We start with a minibinder of 83 residues that lays its third helix across a patch of helix and loops on its target, a STAS domain-containing protein from Polyangiaceae.

The target sequence: MDALEMQSRIAALEARLAEERQAREALAEELDLLRAVIDEMPVGVMVEDGSGRTRMYNAQMRAIAGEPGARPIFVSDGVSPAPPERDPTRRALAGEVVDNLESLLGATAEGGEGTWISQSSRPLRGADGAVRAAVTVTRDVSEHKDILRELDEAIVASDDEKRALIDRLEAGIDALSTPIIEVWDDVLALPVIGAVDDRRGAEITSRLLDAVVSRGSRHVIIDWTGVDTMDTNSARHLLDLVRAVELVGAECILTGIRPAVAVSLLHLDVRFEHLRLLRSVKYGLRHCFARLGRRAG

The starting design: MLTREELLEIAKRLGEIVEEVDGVDEEKILEYLIKKIQEAIEELLKKKPNISPKERFRRAVDFGKLMWASLDITEEEIKAIFS

Computed backbone of the complex, before any changes:
Amino acid sequence: MDALEMQSRIAALEARLAEERQAREALAEELDLLRAVIDEMPVGVMVEDGSGRTRMYNAQMRAIAGEPGARPIFVSDGVSPAPPERDPTRRALAGEVVDNLESLLGATAEGGEGTWISQSSRPLRGADGAVRAAVTVTRDVSEHKDILRELDEAIVASDDEKRALIDRLEAGIDALSTPIIEVWDDVLALPVIGAVDDRRGAEITSRLLDAVVSRGSRHVIIDWTGVDTMDTNSARHLLDLVRAVELVGAECILTGIRPAVAVSLLHLDVRFEHLRLLRSVKYGLRHCFARLGRRAG
Amino acid sequence: MLTREELLEIAKRLGEIVEEVDGVDEEKILEYLIKKIQEAIEELLKKKPNISPKERFRRAVDFGKLMWASLDITEEEIKAIFS
């Protein structure tokens, strides 16, 4: 091998190393984005592996509960300590799906007020089907509990007082059900949970359009993973929402439509000609990043 | 019931969007989708027997697109569907 051939081989190797370095840096940037998305979620997120190690504990989880283990946990009566087998994370590590488990986080040592929370947990499975970790989502529901207590106290109250309490309860439920998250510059995400009636549909649409316009968002991911069934009213609101988002100039991407929802939509007179349908939020984000990156070229 | 000609056209349209997933090629995915479409349209016609052939074809295509989008991509779920 002469000196010119060796120099050419060294240059080619150096070029490949530079390409691999760039690819590694791009992957690291994508991972940092995913971490930032989780920290900006309006719910507490915690991931614990099978050895008891906390793998994730986002900013909202710290705001609700402080550091892991900092506050005692009581069952739904607010006074009895929660036994360890009730812990939704432990139950999910054993393979159980836990939904909307209400607990009271006890006050800090200074004796302040406790925080009512609702937790949902899911096992995270590896390729072999074995549970490798559990994800737990935590919401502060203290305002909801206060409103329900006030409604109970107002049973003998005037009709006007009862209406006011019902209106506050409905507003509180809507706020808990419709987080709009800026997951990246120009990209919003809206996870939908539960059925969408006319009032929720109007509220979601108004809030999403305000967010799209005020932030200048170019892409909206609407995730339906939390919707198990679809009725005519919810389907109509879905289509109205997509049309509204596109009228203000943003691309709307639907993710997380389950097979049962697809069957429900078959029985409705609903048209999907211009809908961008992707399987999950992961694929929605990849689509958005590819389009944003292509604009630089 | 969907005719042979309708099924072939549905397969053609879905073939334009369906991709290989985790080692399961496009043809196997299309076979699965066509099977699910036939099953779903059969049930639809039991409940709505007066749907025109044009309308049932449109719904079949839309349903196929929805089923494609609803496939989970994890290796375990793919194995459950195509094993």

Every structure and every change in binding here is predicted, not measured.

In the middle of the interface, the binder's Phe63 rests against the target's Ala262, Val263 and Leu266, and its Leu66 nestles among the target's Ile257, Ala262, Leu265 and Phe272. To one side, the binder's Leu44 and Lys48 meet the target's His267, and its Arg58 forms a salt bridge with the target's Asp269. Each design is made from, and compared with, the best so far, which we call the parent sequence.

Ser70Val, on the third helix, gives a poorer predicted binder. The serine lies against the target's Arg258 and Pro259, and with valine the binder cannot be placed with confidence. A branched side chain may fit this spot badly.

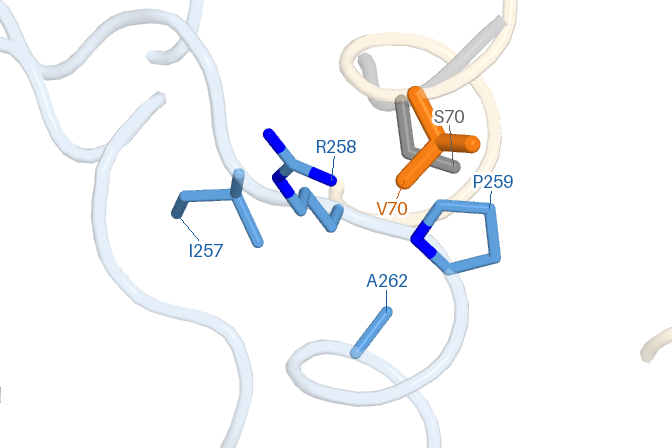
Ser70Val beside the target's Arg258 and Pro259, with the old side chain gray, the new one orange and target residues blue. These views use one predicted model apiece and draw its polar contacts as dashes; only those that persist from model to model count as bonds in the text.

With Trp68Glu + Ser70Gly, predicted affinity is lower. The tryptophan only grazes the target's Arg279, while glycine removes the side chain beside the target's Arg258 and Pro259 and may loosen the helix. No reliable pose emerges, and either substitution could be responsible.

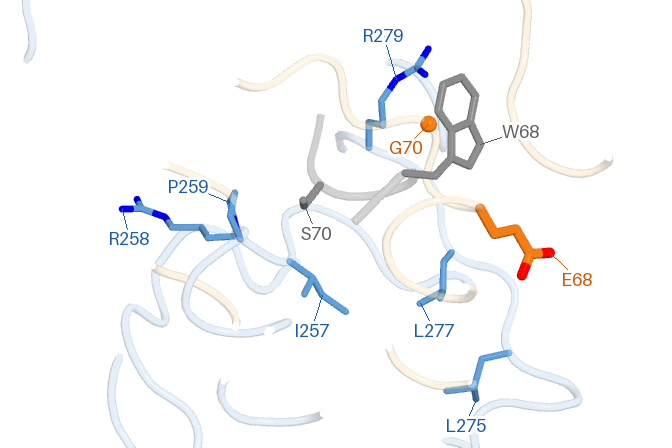
Trp68Glu + Ser70Gly laid onto the parent's pose, near the target's Arg258, Pro259 and Arg279.

Lys65Arg makes a better predicted binder and becomes the parent sequence. The lysine has no lasting partner, whereas arginine hydrogen-bonds to the target's backbone at Phe272 and Leu275 and lies against its Glu273 and Leu277. The broad guanidinium group can donate hydrogen bonds in several directions, which probably suits this loop. The gain comes even though the binder's Arg58 loses its bond to the backbone of the target's Val270.

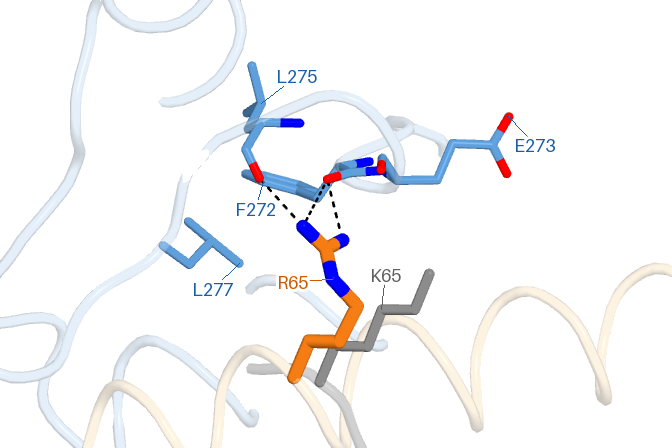
Lys65Arg with the target's Phe272, Glu273, Leu275 and Leu277.

Ile73Tyr + Ile81Glu raises predicted affinity, and both substitutions are carried forward. Where Ile73 just brushes the target's Arg279, tyrosine lies along the target's Ile257, Arg258 and Pro259 and hydrogen-bonds to the backbone of its Gly256. Binder position 81 makes no steady contact before or after. The tyrosine, offering both a ring and a hydroxyl, is the likelier contributor, though this pair alone cannot settle it.

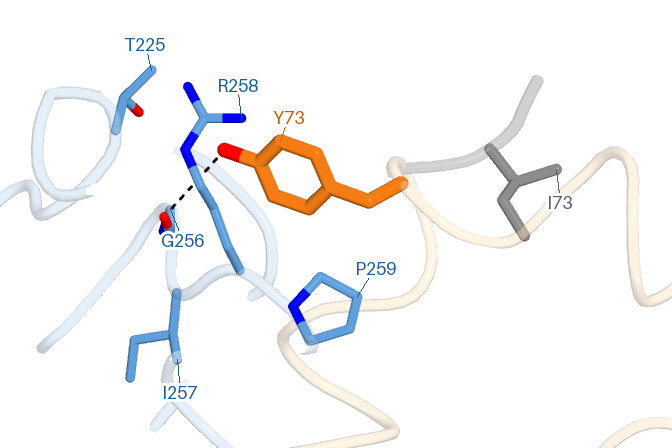
Ile73Tyr, with the old binder laid onto the new pose, beside the target's Gly256, Ile257, Arg258 and Pro259.

Leu44Arg, on the second helix, is a far poorer predicted binder. In the parent sequence, leucine sits against the target's Leu266 and His267; with arginine there is no dependable pose. A long, charged side chain is plausibly a poor match for that largely nonpolar contact.

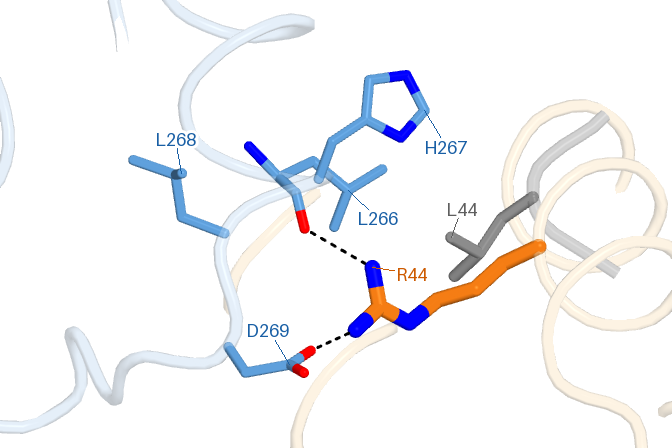
Leu44Arg near the target's Leu266, His267, Leu268 and Asp269.

Ala80Lys leaves predicted affinity about the same. Neither side chain keeps any contact with the target, and the parent sequence stays as it is.

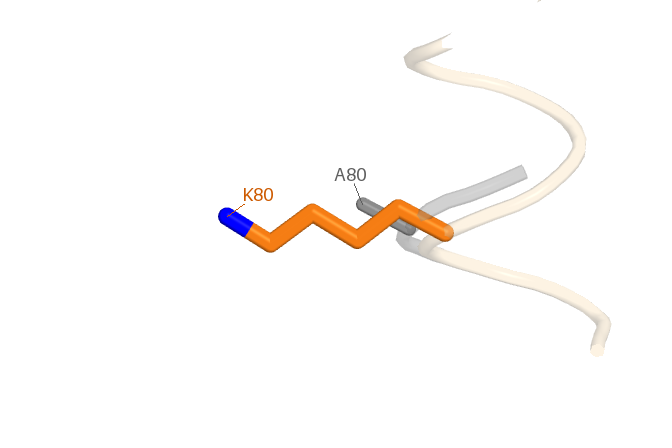
Ala80Lys, with no target residue near enough to draw.

For Asp62Ile + Phe63Ile, predicted affinity is far lower. The pair replaces an aspartate lying against the target's Phe272 and Glu273, and the ring covering its Ala262, Val263 and Leu266. Isoleucine may cover that helix less well, but the pose is uncertain and we cannot separate the two effects.

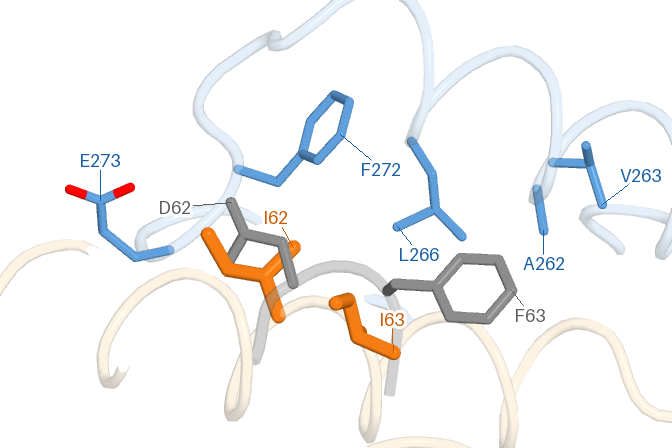
Asp62Ile + Phe63Ile with the target's Ala262, Val263, Leu266, Phe272 and Glu273.

Phe63Trp yields a much poorer predicted binder. Tryptophan keeps the target's Leu266 but gives up its Ala262 and Val263. The binder's Leu44 also loses its packing, and its Lys48 no longer bonds to the backbone of the target's His267. New contacts from the binder's Asp72 and Tyr73, to the target's Pro259 and Arg279 respectively, do not compensate. The larger ring seems to shift how the binder sits.

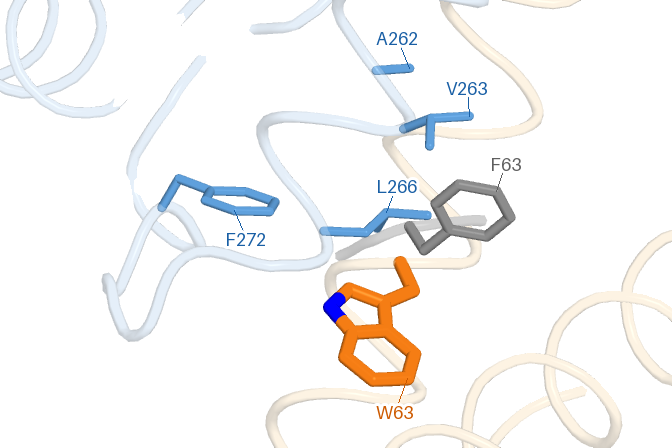
Phe63Trp among the target's Ala262, Val263, Leu266 and Phe272.

With Lys47Asn, predicted binding is essentially unchanged, and the substitution is not kept. Lysine and asparagine alike only skim the target's His267.

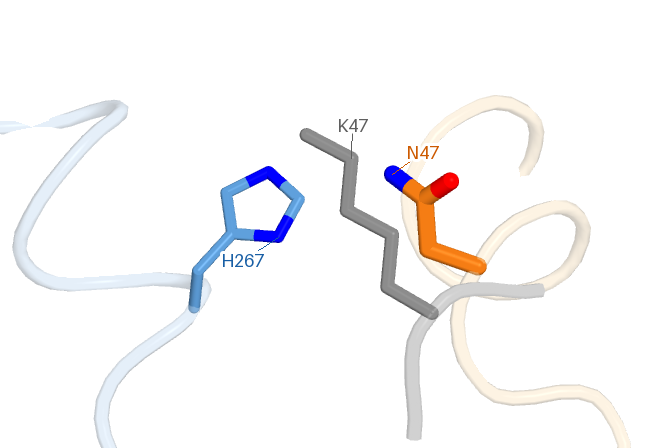
Lys47Asn next to the target's His267.

Tyr73Leu lowers predicted affinity. The hydrogen bond to the target's Gly256 goes, along with the packing on its Ile257, Arg258 and Pro259. Like the original isoleucine, leucine hardly reaches the target's Arg279. This isolates the value of the tyrosine and suggests that being hydrophobic is not enough here.

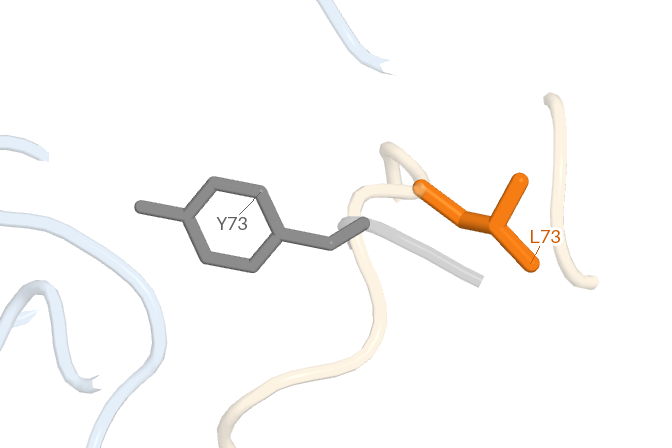
Tyr73Leu, with the old binder laid onto the new pose and no target residue close enough to draw.

Lys47Glu + Leu71Ile + Ala80Lys is a far better predicted binder, and all three enter the parent sequence. Glutamate hydrogen-bonds to the target's His267, which lysine only skims, and isoleucine turns a glancing touch on the target's Arg279 into packing. The binder's Arg59 also settles against the target's Asp269. Lys80 still has no steady partner and was neutral alone, so the gain probably comes from position 47, position 71 or both.

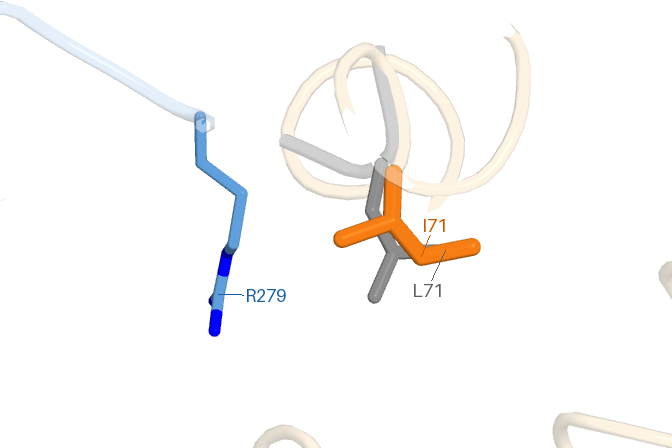
Leu71Ile beside the target's Arg279.

With Leu44Phe + Leu66Ile, predicted affinity falls sharply. Phenylalanine still meets the target's Leu266 and His267, while isoleucine keeps the leucine's neighbours except for the target's Leu277. The binder's Lys48 loses its hydrogen bond, and its Arg59 trades packing on the target's Leu266 and Asp269 for a bond to the target's backbone at Leu268. Either added bulk or altered branching could be at fault.

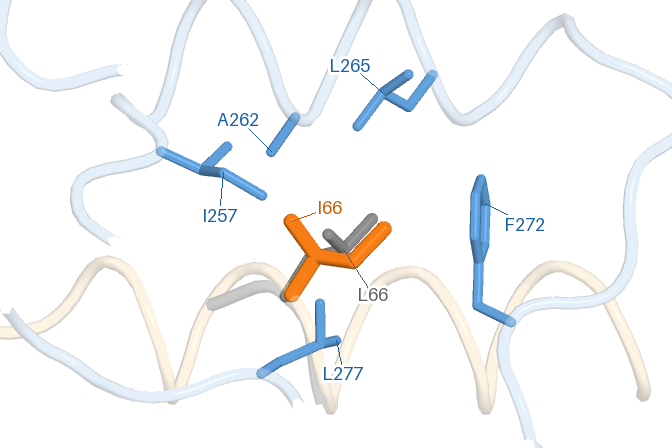
Leu66Ile among the target's Ile257, Ala262, Leu265, Phe272 and Leu277.

Leu44Tyr + Ile71Glu produces a far poorer predicted binder. Tyrosine holds the target's His267 but loses its Leu266, and glutamate, despite the opposite charge, scarcely meets the target's Arg279, where isoleucine packs. The binder's Lys48 and Arg59 change just as in the previous design. That shared pattern suggests that a ring at position 44 disturbs this edge of the interface, although neither design isolates it.

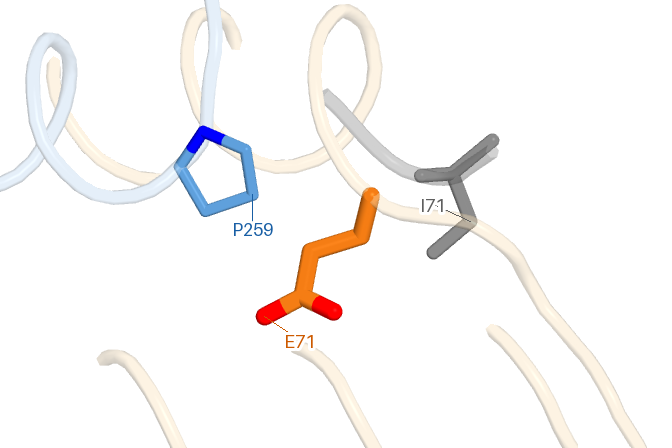
Ile71Glu, with the old binder laid onto the new pose and the target's Pro259 drawn.

Predicted affinity for Val21Glu + Phe63Ile + Asp72Gln is much lower. In the parent sequence, Val21 only brushes the target's Arg279, Asp72 forms a salt bridge with that arginine, and Phe63 covers the target's helix. The variant has no trustworthy pose. Removing both the ring and the bridging charge is a plausible cause, but we cannot apportion the loss.

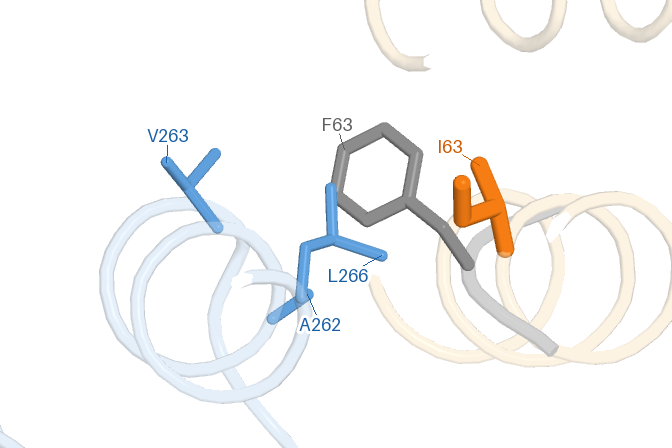
Phe63Ile facing the target's Ala262, Val263 and Leu266.

The best design overall carries Lys47Glu + Lys65Arg + Leu71Ile + Ile73Tyr + Ala80Lys + Ile81Glu. It is a far better predicted binder than the starting design, and its interface is modelled with confidence.

Its sequence: MLTREELLEIAKRLGEIVEEVDGVDEEKILEYLIKKIQEAIEELLKEKPNISPKERFRRAVDFGRLMWASIDYTEEEIKKEFS

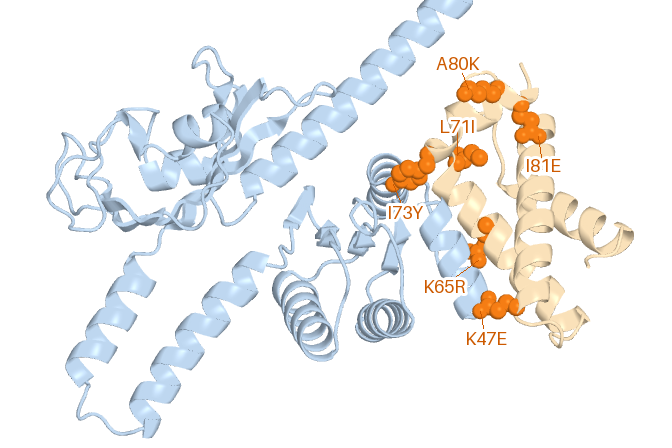
The whole final complex, with the target pale blue, the binder pale orange and side chains that differ from the start as orange spheres.

So what does this target want? The predictions favor a closely fitted hydrophobic centre, with the binder's Phe63 and Leu66 against the target's helix from Ala262 to Leu266, and the binder's Leu44 alongside. Around that centre, they favor side chains that both pack and hydrogen-bond to the backbone of the target's loops: arginine at binder position 65 and tyrosine at 73, each supported by a single substitution. Glutamate at 47, facing the target's His267, and isoleucine at 71, on its Arg279, are favored as part of a combination.

The predictions also favor keeping the binder's small Ser70 and, less certainly, its Asp62 and Asp72, while position 80 accepts alanine or lysine. They argue against tryptophan at 63, arginine at 44, valine at 70 and leucine at 73. On the weaker evidence of combined substitutions, they also discourage isoleucine at 63 and aromatic rings at 44.